Q: The target is a bacterial antitoxin, possibly just one domain of it: MQVDAINIDPEILSGTPVFKGTRVAVKTLFDYIGTGESLKDFLQDFPSVQEKQALDVLQFAGRVVVSEKILLDENSAR
The starting binder is an antibody Fv: VH: QVQLVQSGAEVKKPGASVKVSCKASGYSFRLAYIHWVRQAPGQGLEWMGYILPKKDEIKYNEKFKGKATMTSDTSASTAYMELSSLRSDDTAVYYCARQLQFGLAFDYWGQGTTVTVSS VL: DIVMTQSPSTLSASVGDRVTITCKASQSISDDLAWYQQKPGKAPKLLISDADSLESGVPSRFSGSGSGTEFTLTISSLQPDDFATYFCQQFSSSPATFGQGTKLEIK

Predicted structure:
């Protein structure tokens, strides 16, 4: 399943996932949210990112985090 | 209306220390890098290092290890750079600059702080 | 360290001229290059990011191009406000390094 808001290109930040049409790393959104900054603060600092793109990524991450398959794989010894 | 406002000019004697401040406003201070760049009289720009306040993550250009100490105060949205054991060749303008994310350019700069070291 | 070499060191030109400044990296930096303008007594101002992306509020007469090791800044029709020193800067690897500068003098 592909998220339209994310682009992965080896020529952009060495293949770091970015918001499509930007060089803003998807991780940066989570750095904001994960330290208590608002989505509004993120969008103000990174105006090239559209609100819909950020919300789509947050919703996708929510689906991934609650996925039983992924949670079981991450807890297993490898 | 991002702003980086630096402390005023300093005149120091050799052997002294100086602490330059860079007060930020208009953005999420603790989540962005503050870089320090010096410019000696008539010379180009020389990168000194950065601090990322949220992690207290600091990286120095090897040339300035032992000379420069970078710190930050998140509650005051202020970055600091202290220069120790000043010599006449430390005379320069010292700039702070913002980098919002690794892999981006330095989009906002402070006005610069002139440090003059003379006998 | 990645060495950034600018040419020319000084450039004299007239209002209305097209000018080009070159920046060469000692190894590939992909397109992790910025151009700054610095006027006497002022801080550098970001003009171009990522080799060719014009910053908001920068006049469209400024443009950048290049990738890998060779980059250019072009001013298509020089204005009186454009006399300044121009610096390129790589941010591909640590330490970040700047070119030595190109002083643009208006005749």
């Amino acid at each position: 399943m592909q998220v339209d808001a994310i682009n992965i290109d080896p020529e952009i930040l060495s293949g770091t996932p970015v918001f499509k049409g930007t060089r803003v790393a998807v991780k940066t959104l989570f750095d904001y949210i994960g330290t208590g900054e608002s989505l509004k603060d993120f969008l103000q600092d990174f105006p090239s990112v559209q609100e819909k793109q950020a919300l789509d990524v947050l919703q996708f991450a929510g689906r991934v985090v609650v996925s039983e398959k992924i949670l079981l794989d991450e807890n297993s010894a490898r | 209306q991002v702003q980086l406002v630096q402390s005023g000019a300093e005149v120091k004697k050799p052997g002294a220390s100086v602490k330059v401040s860079c007060k930020a406003s208009g953005y999420s201070f603790r989540l962005a890098y503050i870089h320090w760049v010096r410019q000696a009289p008539g010379q180009g720009l020389e990168w000194m290092g950065y601090i990322l306040p949220k992690k207290d993550e600091i990286k120095y250009n090897e040339k300035f290890k032992g000379k420069a100490t970078m710190t930050s105060d998140t509650s005051a949205s202020t970055a600091y750079m202290e220069l120790s054991s000043l010599r006449s060749d430390d005379t320069a303008v010292y700039y702070c600059a913002r980098q919002l994310q690794f892999g981006l350019a330095f989009d906002y700069w402070g006005q610069g702080t002139t440090v003059t070291v003379s006998s | 360290d990645i060495v950034m070499t600018q040419s020319p060191s000084t450039l004299s030109a007239s209002v209305g001229d097209r000018v080009t400044i070159t920046c060469k990296a000692s190894q590939s930096i992909s397109d992790d290059l910025a151009w700054y303008q610095q006027k006497p007594g002022k801080a550098p101002k970001l003009l171009i990011s990522d080799a060719d992306s014009l910053e908001s509020g920068v006049p469209s007469r400024f443009s950048g191009s290049g990738s890998g090791t060779e980059f250019t800044l072009t001013i298509s029709s020089l204005q009186p406000d454009d006399f300044a020193t121009y610096f390129c800067q790589q941010f591909s690897s640590s330490p970040a390094t700047f070119g030595q500068g190109t002083k643009l003098e208006i005749k």
Where do the two meet?

A: The site spans helical residues K27, T28, D31, Y32, T35, D41 and D45, and loop residues L13, S14, R23, V24, A25, G36, E37 and F46. Target residues have no prefix, while H: and L: mark the binder's heavy and light chains, each numbered sequentially. The heavy-chain loops cover most of the site, and L:D31, L:D32 and L:D50 form salt bridges with R23. All structures and effects on binding described here are computed predictions, not laboratory measurements.

Q: How does H:L100F, in CDR-H3, fare?

A: It scores far below the start. H:L100 rests against D45 and F46, whereas the phenylalanine design cannot be placed reliably on the target. The rigid ring may be too bulky for a space that leucine fits.

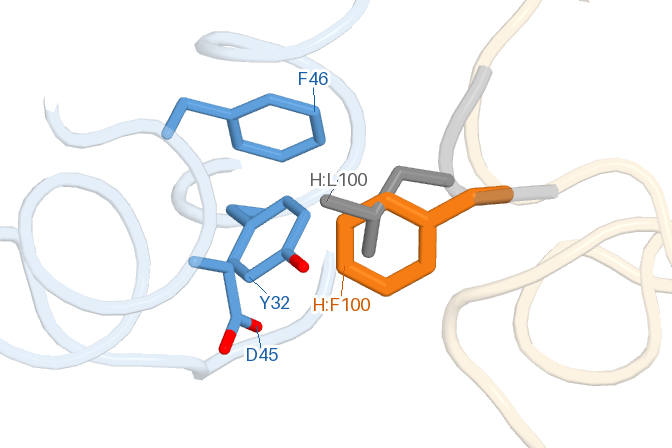
H:L100F is shown with the old side chain in gray, the new one in orange, and target residues Y32, D45 and F46 in blue. Here and below, any dashes link polar atoms that lie close in one sampled model; the discussion ignores those that don't recur across predictions.

Q: What about H:L104M, in the same loop?

A: It scores about level with the start and is not kept. Leucine only grazes R23 and F46, while the longer, flexible methionine lies against V24 and F46. The added contact brings no evident benefit.

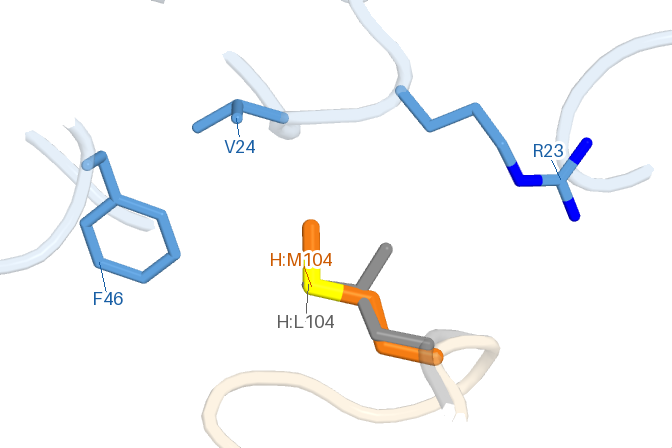
H:L104M is shown with R23, V24 and F46.

Q: And H:L31Y, in CDR-H1?

A: That design scores far below the start. H:L31 nestles against Y32 and E37, and with tyrosine no dependable complex emerges. A larger ring with a polar tip probably crowds this spot.

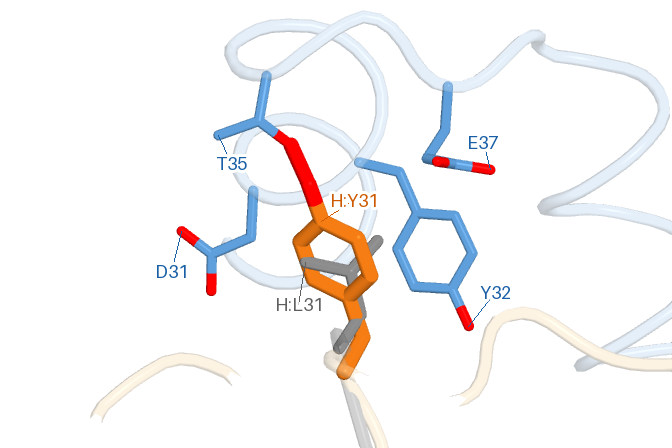
H:L31Y appears beside target residues D31, Y32, T35 and E37.

Q: What does H:Q101I do in CDR-H3?

A: It also scores far below the start. The glutamine hydrogen-bonds to T28 and to the backbone of R23 and A25, while fitting against V24, A25 and F46. Isoleucine's side chain cannot form hydrogen bonds, which likely explains why the binder's placement becomes uncertain.

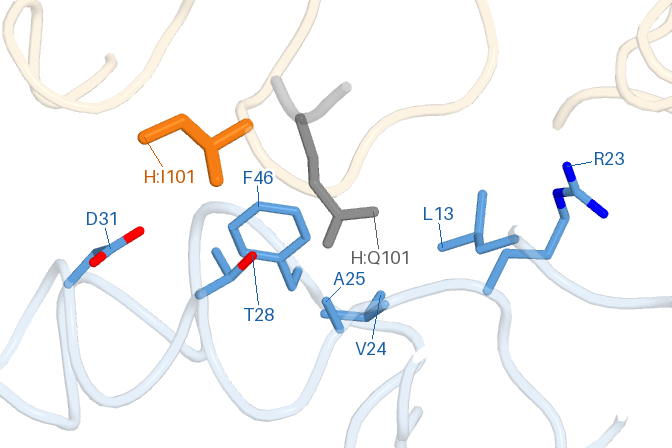
H:Q101I is overlaid on the earlier design's pose, near R23, V24, A25, T28 and F46.

Q: How do H:Y27H in CDR-H1 and H:L104G in CDR-H3 do together?

A: The pair scores below the start. H:Y27 only brushes D45, as H:L104 does R23 and F46, yet the mutant has no trustworthy pose. Such light contacts do not explain the drop, and neither mutation can be blamed alone.

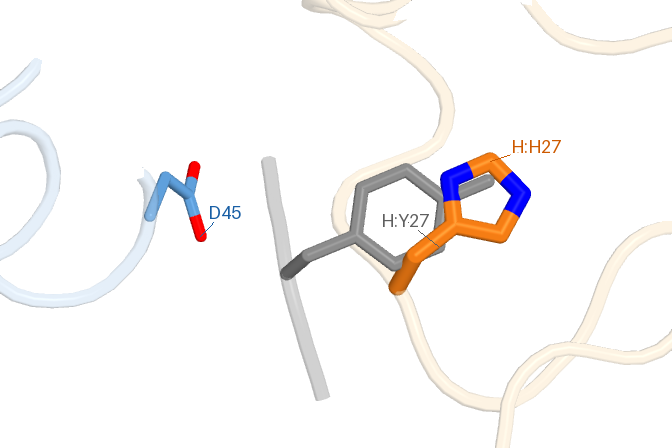
H:Y27H is shown with D45.

Q: What happens with H:G103S, also in CDR-H3?

A: It scores far below the start. The glycine skims L13 and R23, and with serine the complex is poorly defined. There may be no room for a side chain, or the loop may need a backbone shape that glycine adopts most easily.

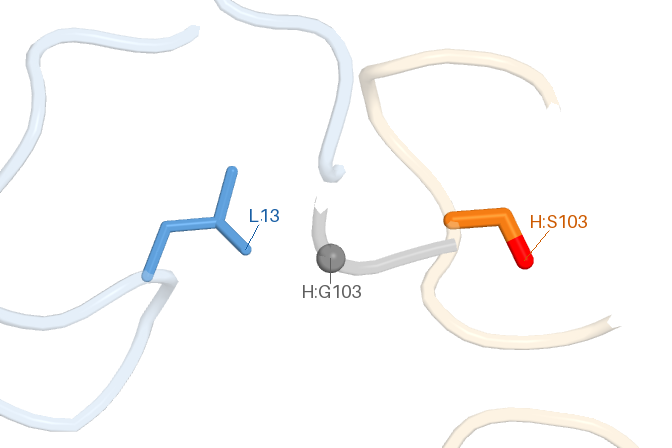
H:G103S is overlaid on the earlier design's pose, beside L13.

Q: Back in CDR-H1, what about H:L31K?

A: This one scores below the start. Leucine's packing against Y32 and E37 gives way to an uncertain pose, even though lysine could in principle pair with E37. Together with the tyrosine result, that suggests a preference for a medium-sized nonpolar side chain.

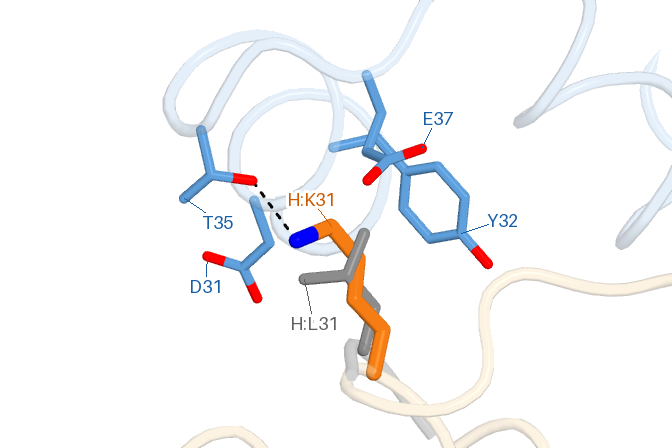
H:L31K is shown among target residues D31, Y32, T35 and E37.

Q: How does L:S92K, in CDR-L3, compare?

A: It scores above the start and becomes the best design so far, so later designs carry it. Serine has no consistent contact with the target, and lysine just reaches S14. A long polar side chain may suit this edge of the site, but so faint a contact hardly accounts for the gain.

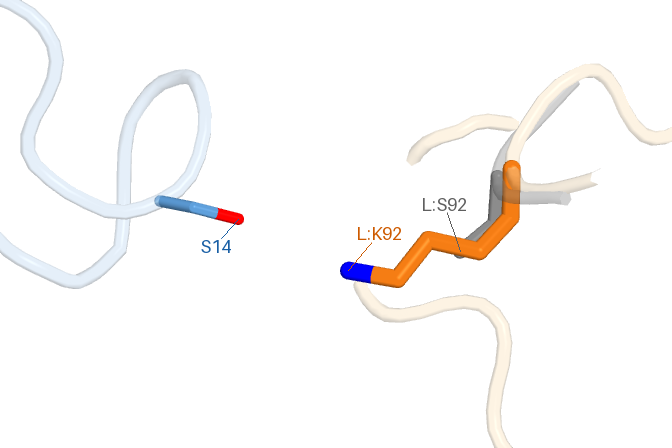
L:S92K is shown with S14.

Q: What comes of H:R30T, in CDR-H1?

A: It scores far below the best design so far. The arginine forms a salt bridge with E37, lies along T35 and hydrogen-bonds to the T35 backbone. With threonine there is no reliable arrangement, presumably because it lacks both the reach and the charge.

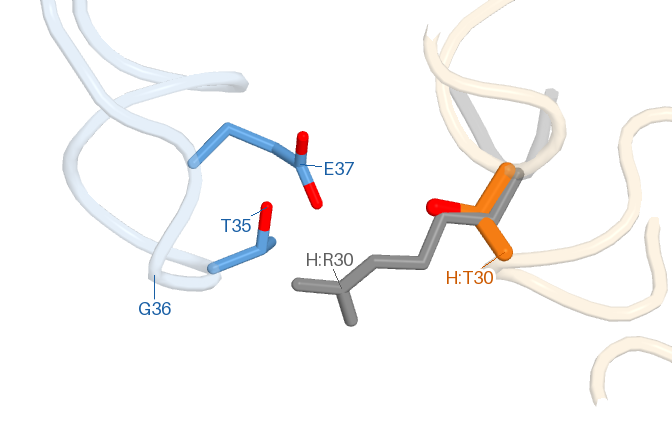
H:R30T is overlaid on the earlier design's pose, with T35, G36 and E37.

Q: And L:D50S, in CDR-L2?

A: It scores roughly even with the best design so far, and the aspartate stays. Packing and a salt bridge with R23 are exchanged for a hydrogen bond to the same residue. A neutral polar partner seems sufficient, perhaps because other light-chain aspartates lie near R23.

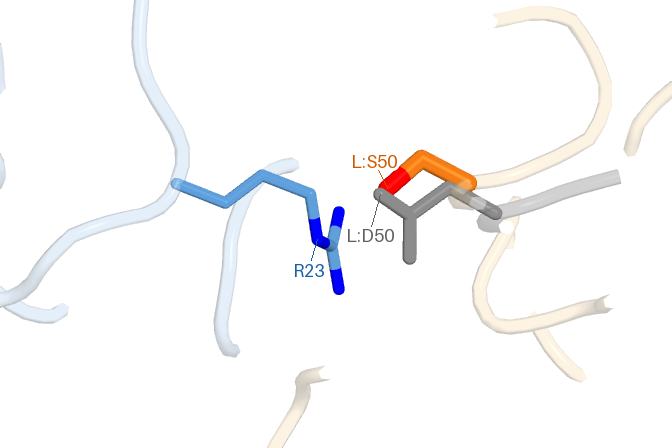
L:D50S is shown with R23.

Q: What does H:L100T do in CDR-H3?

A: The design scores far below the best so far. Leucine covers D45 and F46, while threonine leaves the docking uncertain. Being shorter and partly polar, it is probably a poor partner for the F46 ring.

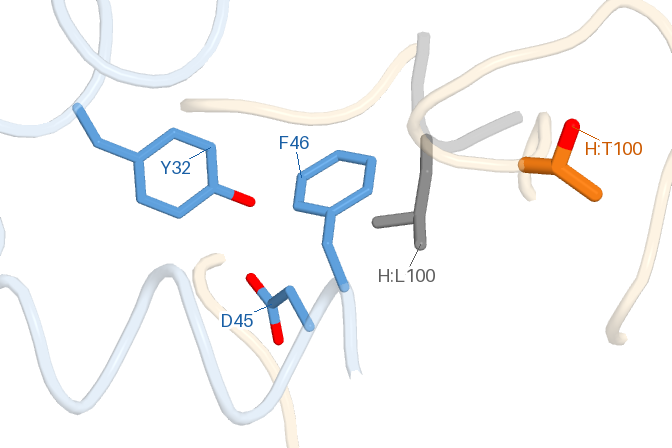
H:L100T is overlaid on the earlier design's pose, near Y32, D45 and F46.

Q: What about L:K92F, in CDR-L3?

A: It scores far below the best design so far, so lysine remains. The light touch on S14 is replaced by a complex that cannot be modelled with confidence. Since serine and lysine are both tolerated, a bulky hydrophobic ring may be unwelcome here, though the contacts do not show why.

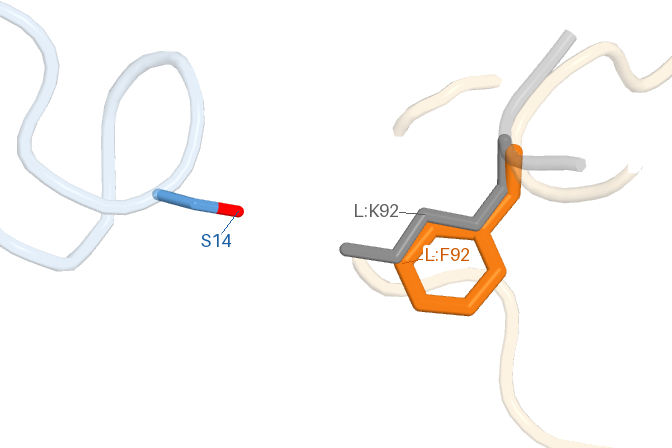
L:K92F is overlaid on the earlier design's pose, beside S14.

Q: How does H:K54F, in CDR-H2, turn out?

A: It scores above the best design so far and is carried forward with L:S92K. The lysine forms a salt bridge with target D31 in the starting design, but in the L:S92K design it only leans on T35. Phenylalanine lies against both, suggesting that a broad ring suits this helix surface better than a charge. Nearby, H:S28 gains packing with E37, and H:L31 with target D31.

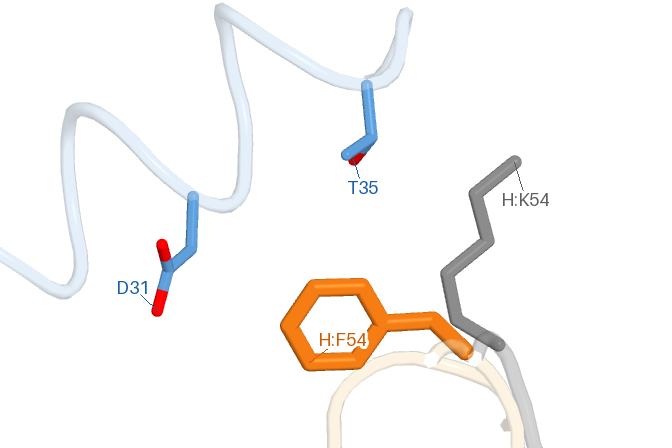
H:K54F is shown with target residues D31 and T35.

Q: What if H:F54V in CDR-H2 is combined with H:L100V in CDR-H3?

A: The combination scores far below the best design so far. H:V54 loses target D31 and scarcely reaches T35, while H:V100 keeps F46 but loses D45. H:R30 also gives up a hydrogen bond to T35. Both valines look too short, but their separate shares of the loss are unknown.

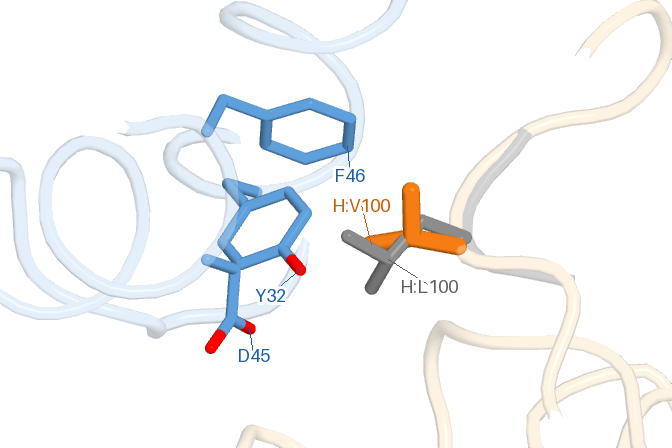
H:L100V is shown with Y32, D45 and F46.

Q: And H:G26Y in CDR-H1 with H:F54M in CDR-H2?

A: They score below the best design so far. Glycine grazes D45, whereas tyrosine finds no lasting contact, and methionine holds on to T35 but not target D31. Reduced coverage of the helix could be responsible, as could the loss of a flexible glycine.

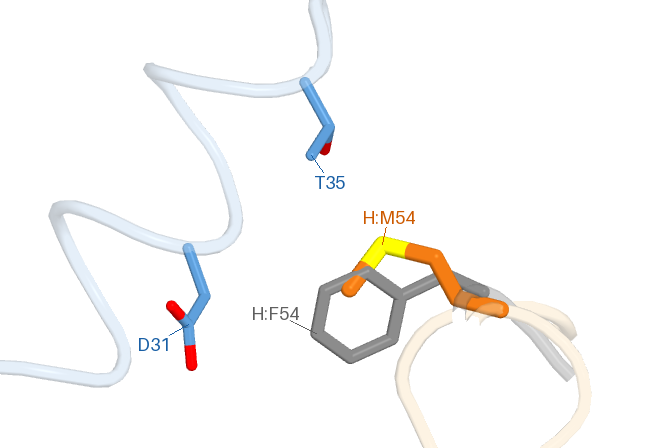
H:F54M appears with target residues D31 and T35.

Q: How about H:L31V in CDR-H1 together with H:F54K in CDR-H2?

A: This design scores far below the best so far. Valine still meets Y32 and E37 but no longer target D31. Lysine keeps T35 and replaces the ring's packing on target D31 with a salt bridge. Hydrogen bonds from H:S28 to E37 and from H:R30 to T35 are lost. Lysine alone already scores below phenylalanine here, and the shorter valine may add to that cost.

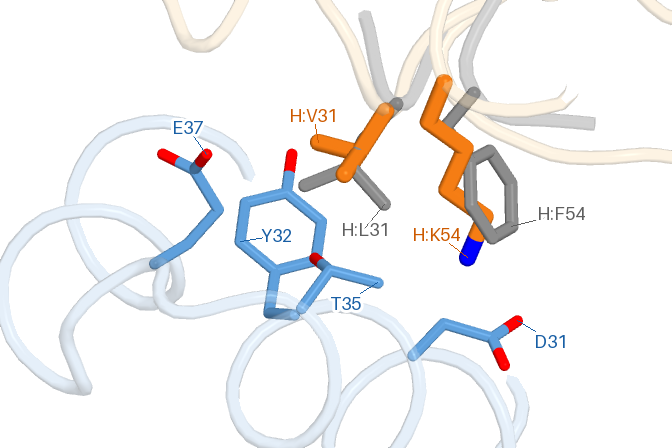
H:L31V and H:F54K are shown with target residues D31, Y32, T35 and E37.

Q: What do H:F102P in CDR-H3 and L:F91Y in CDR-L3 do?

A: Together they score above the best design so far, and both are kept. Proline brushes L13 just as phenylalanine does, while L:Y91 lacks even the faint contact that L:F91 makes with R23. The contacts at these positions do not explain the gain. Proline might stiffen the loop next to H:Q101, but neither mutation appears alone.

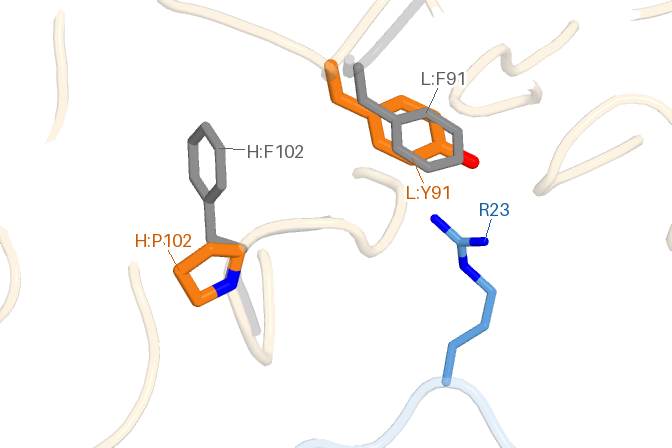
H:F102P and L:F91Y are shown with R23.

Q: Which design is best overall?

A: The one carrying H:K54F, H:F102P, L:F91Y and L:S92K scores far above the start, and its interface is predicted with confidence. Its sequence is: VH: QVQLVQSGAEVKKPGASVKVSCKASGYSFRLAYIHWVRQAPGQGLEWMGYILPFKDEIKYNEKFKGKATMTSDTSASTAYMELSSLRSDDTAVYYCARQLQPGLAFDYWGQGTTVTVSS VL: DIVMTQSPSTLSASVGDRVTITCKASQSISDDLAWYQQKPGKAPKLLISDADSLESGVPSRFSGSGSGTEFTLTISSLQPDDFATYFCQQYKSSPATFGQGTKLEIK

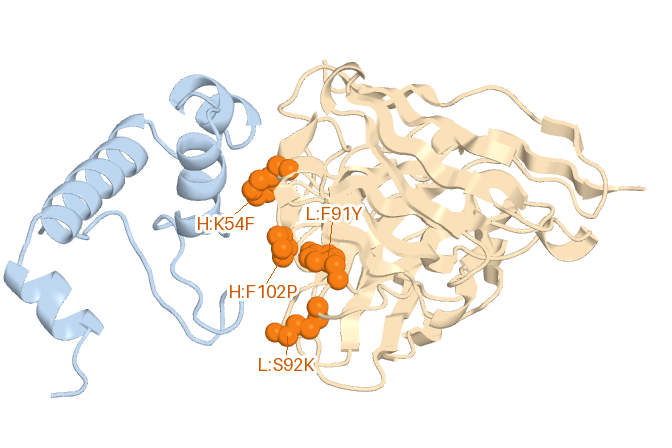
The whole final complex is shown with the target in pale blue, the binder in pale orange, and side chains that differ from the start as orange spheres.

Q: What does this target want from a binder?

A: The predictions favor a CDR-H3 with glutamine at H:101 to hydrogen-bond to T28 and the target backbone, leucine at H:100 against D45 and F46, and glycine at H:103, whose backbone bonds to R23 in the final design. Around Y32, T35 and E37, they favor a long, positive arginine at H:30, a leucine at H:31 and an aromatic ring at H:54. H:S28 adds hydrogen bonds to E37 and D45, though no design varies it.

On the light chain, L:D32 and L:D50 pair with R23, with serine an acceptable substitute at L:50, and lysine is preferred at L:92. H:P102 and L:Y91 are supported only as a pair.

The predictions argue against aromatic rings at H:31, H:100 and L:92, against lysine at H:31 or threonine at H:100, and against even a serine at H:103. They also disfavor trading the long polar side chains at H:30 and H:101 for short, branched ones.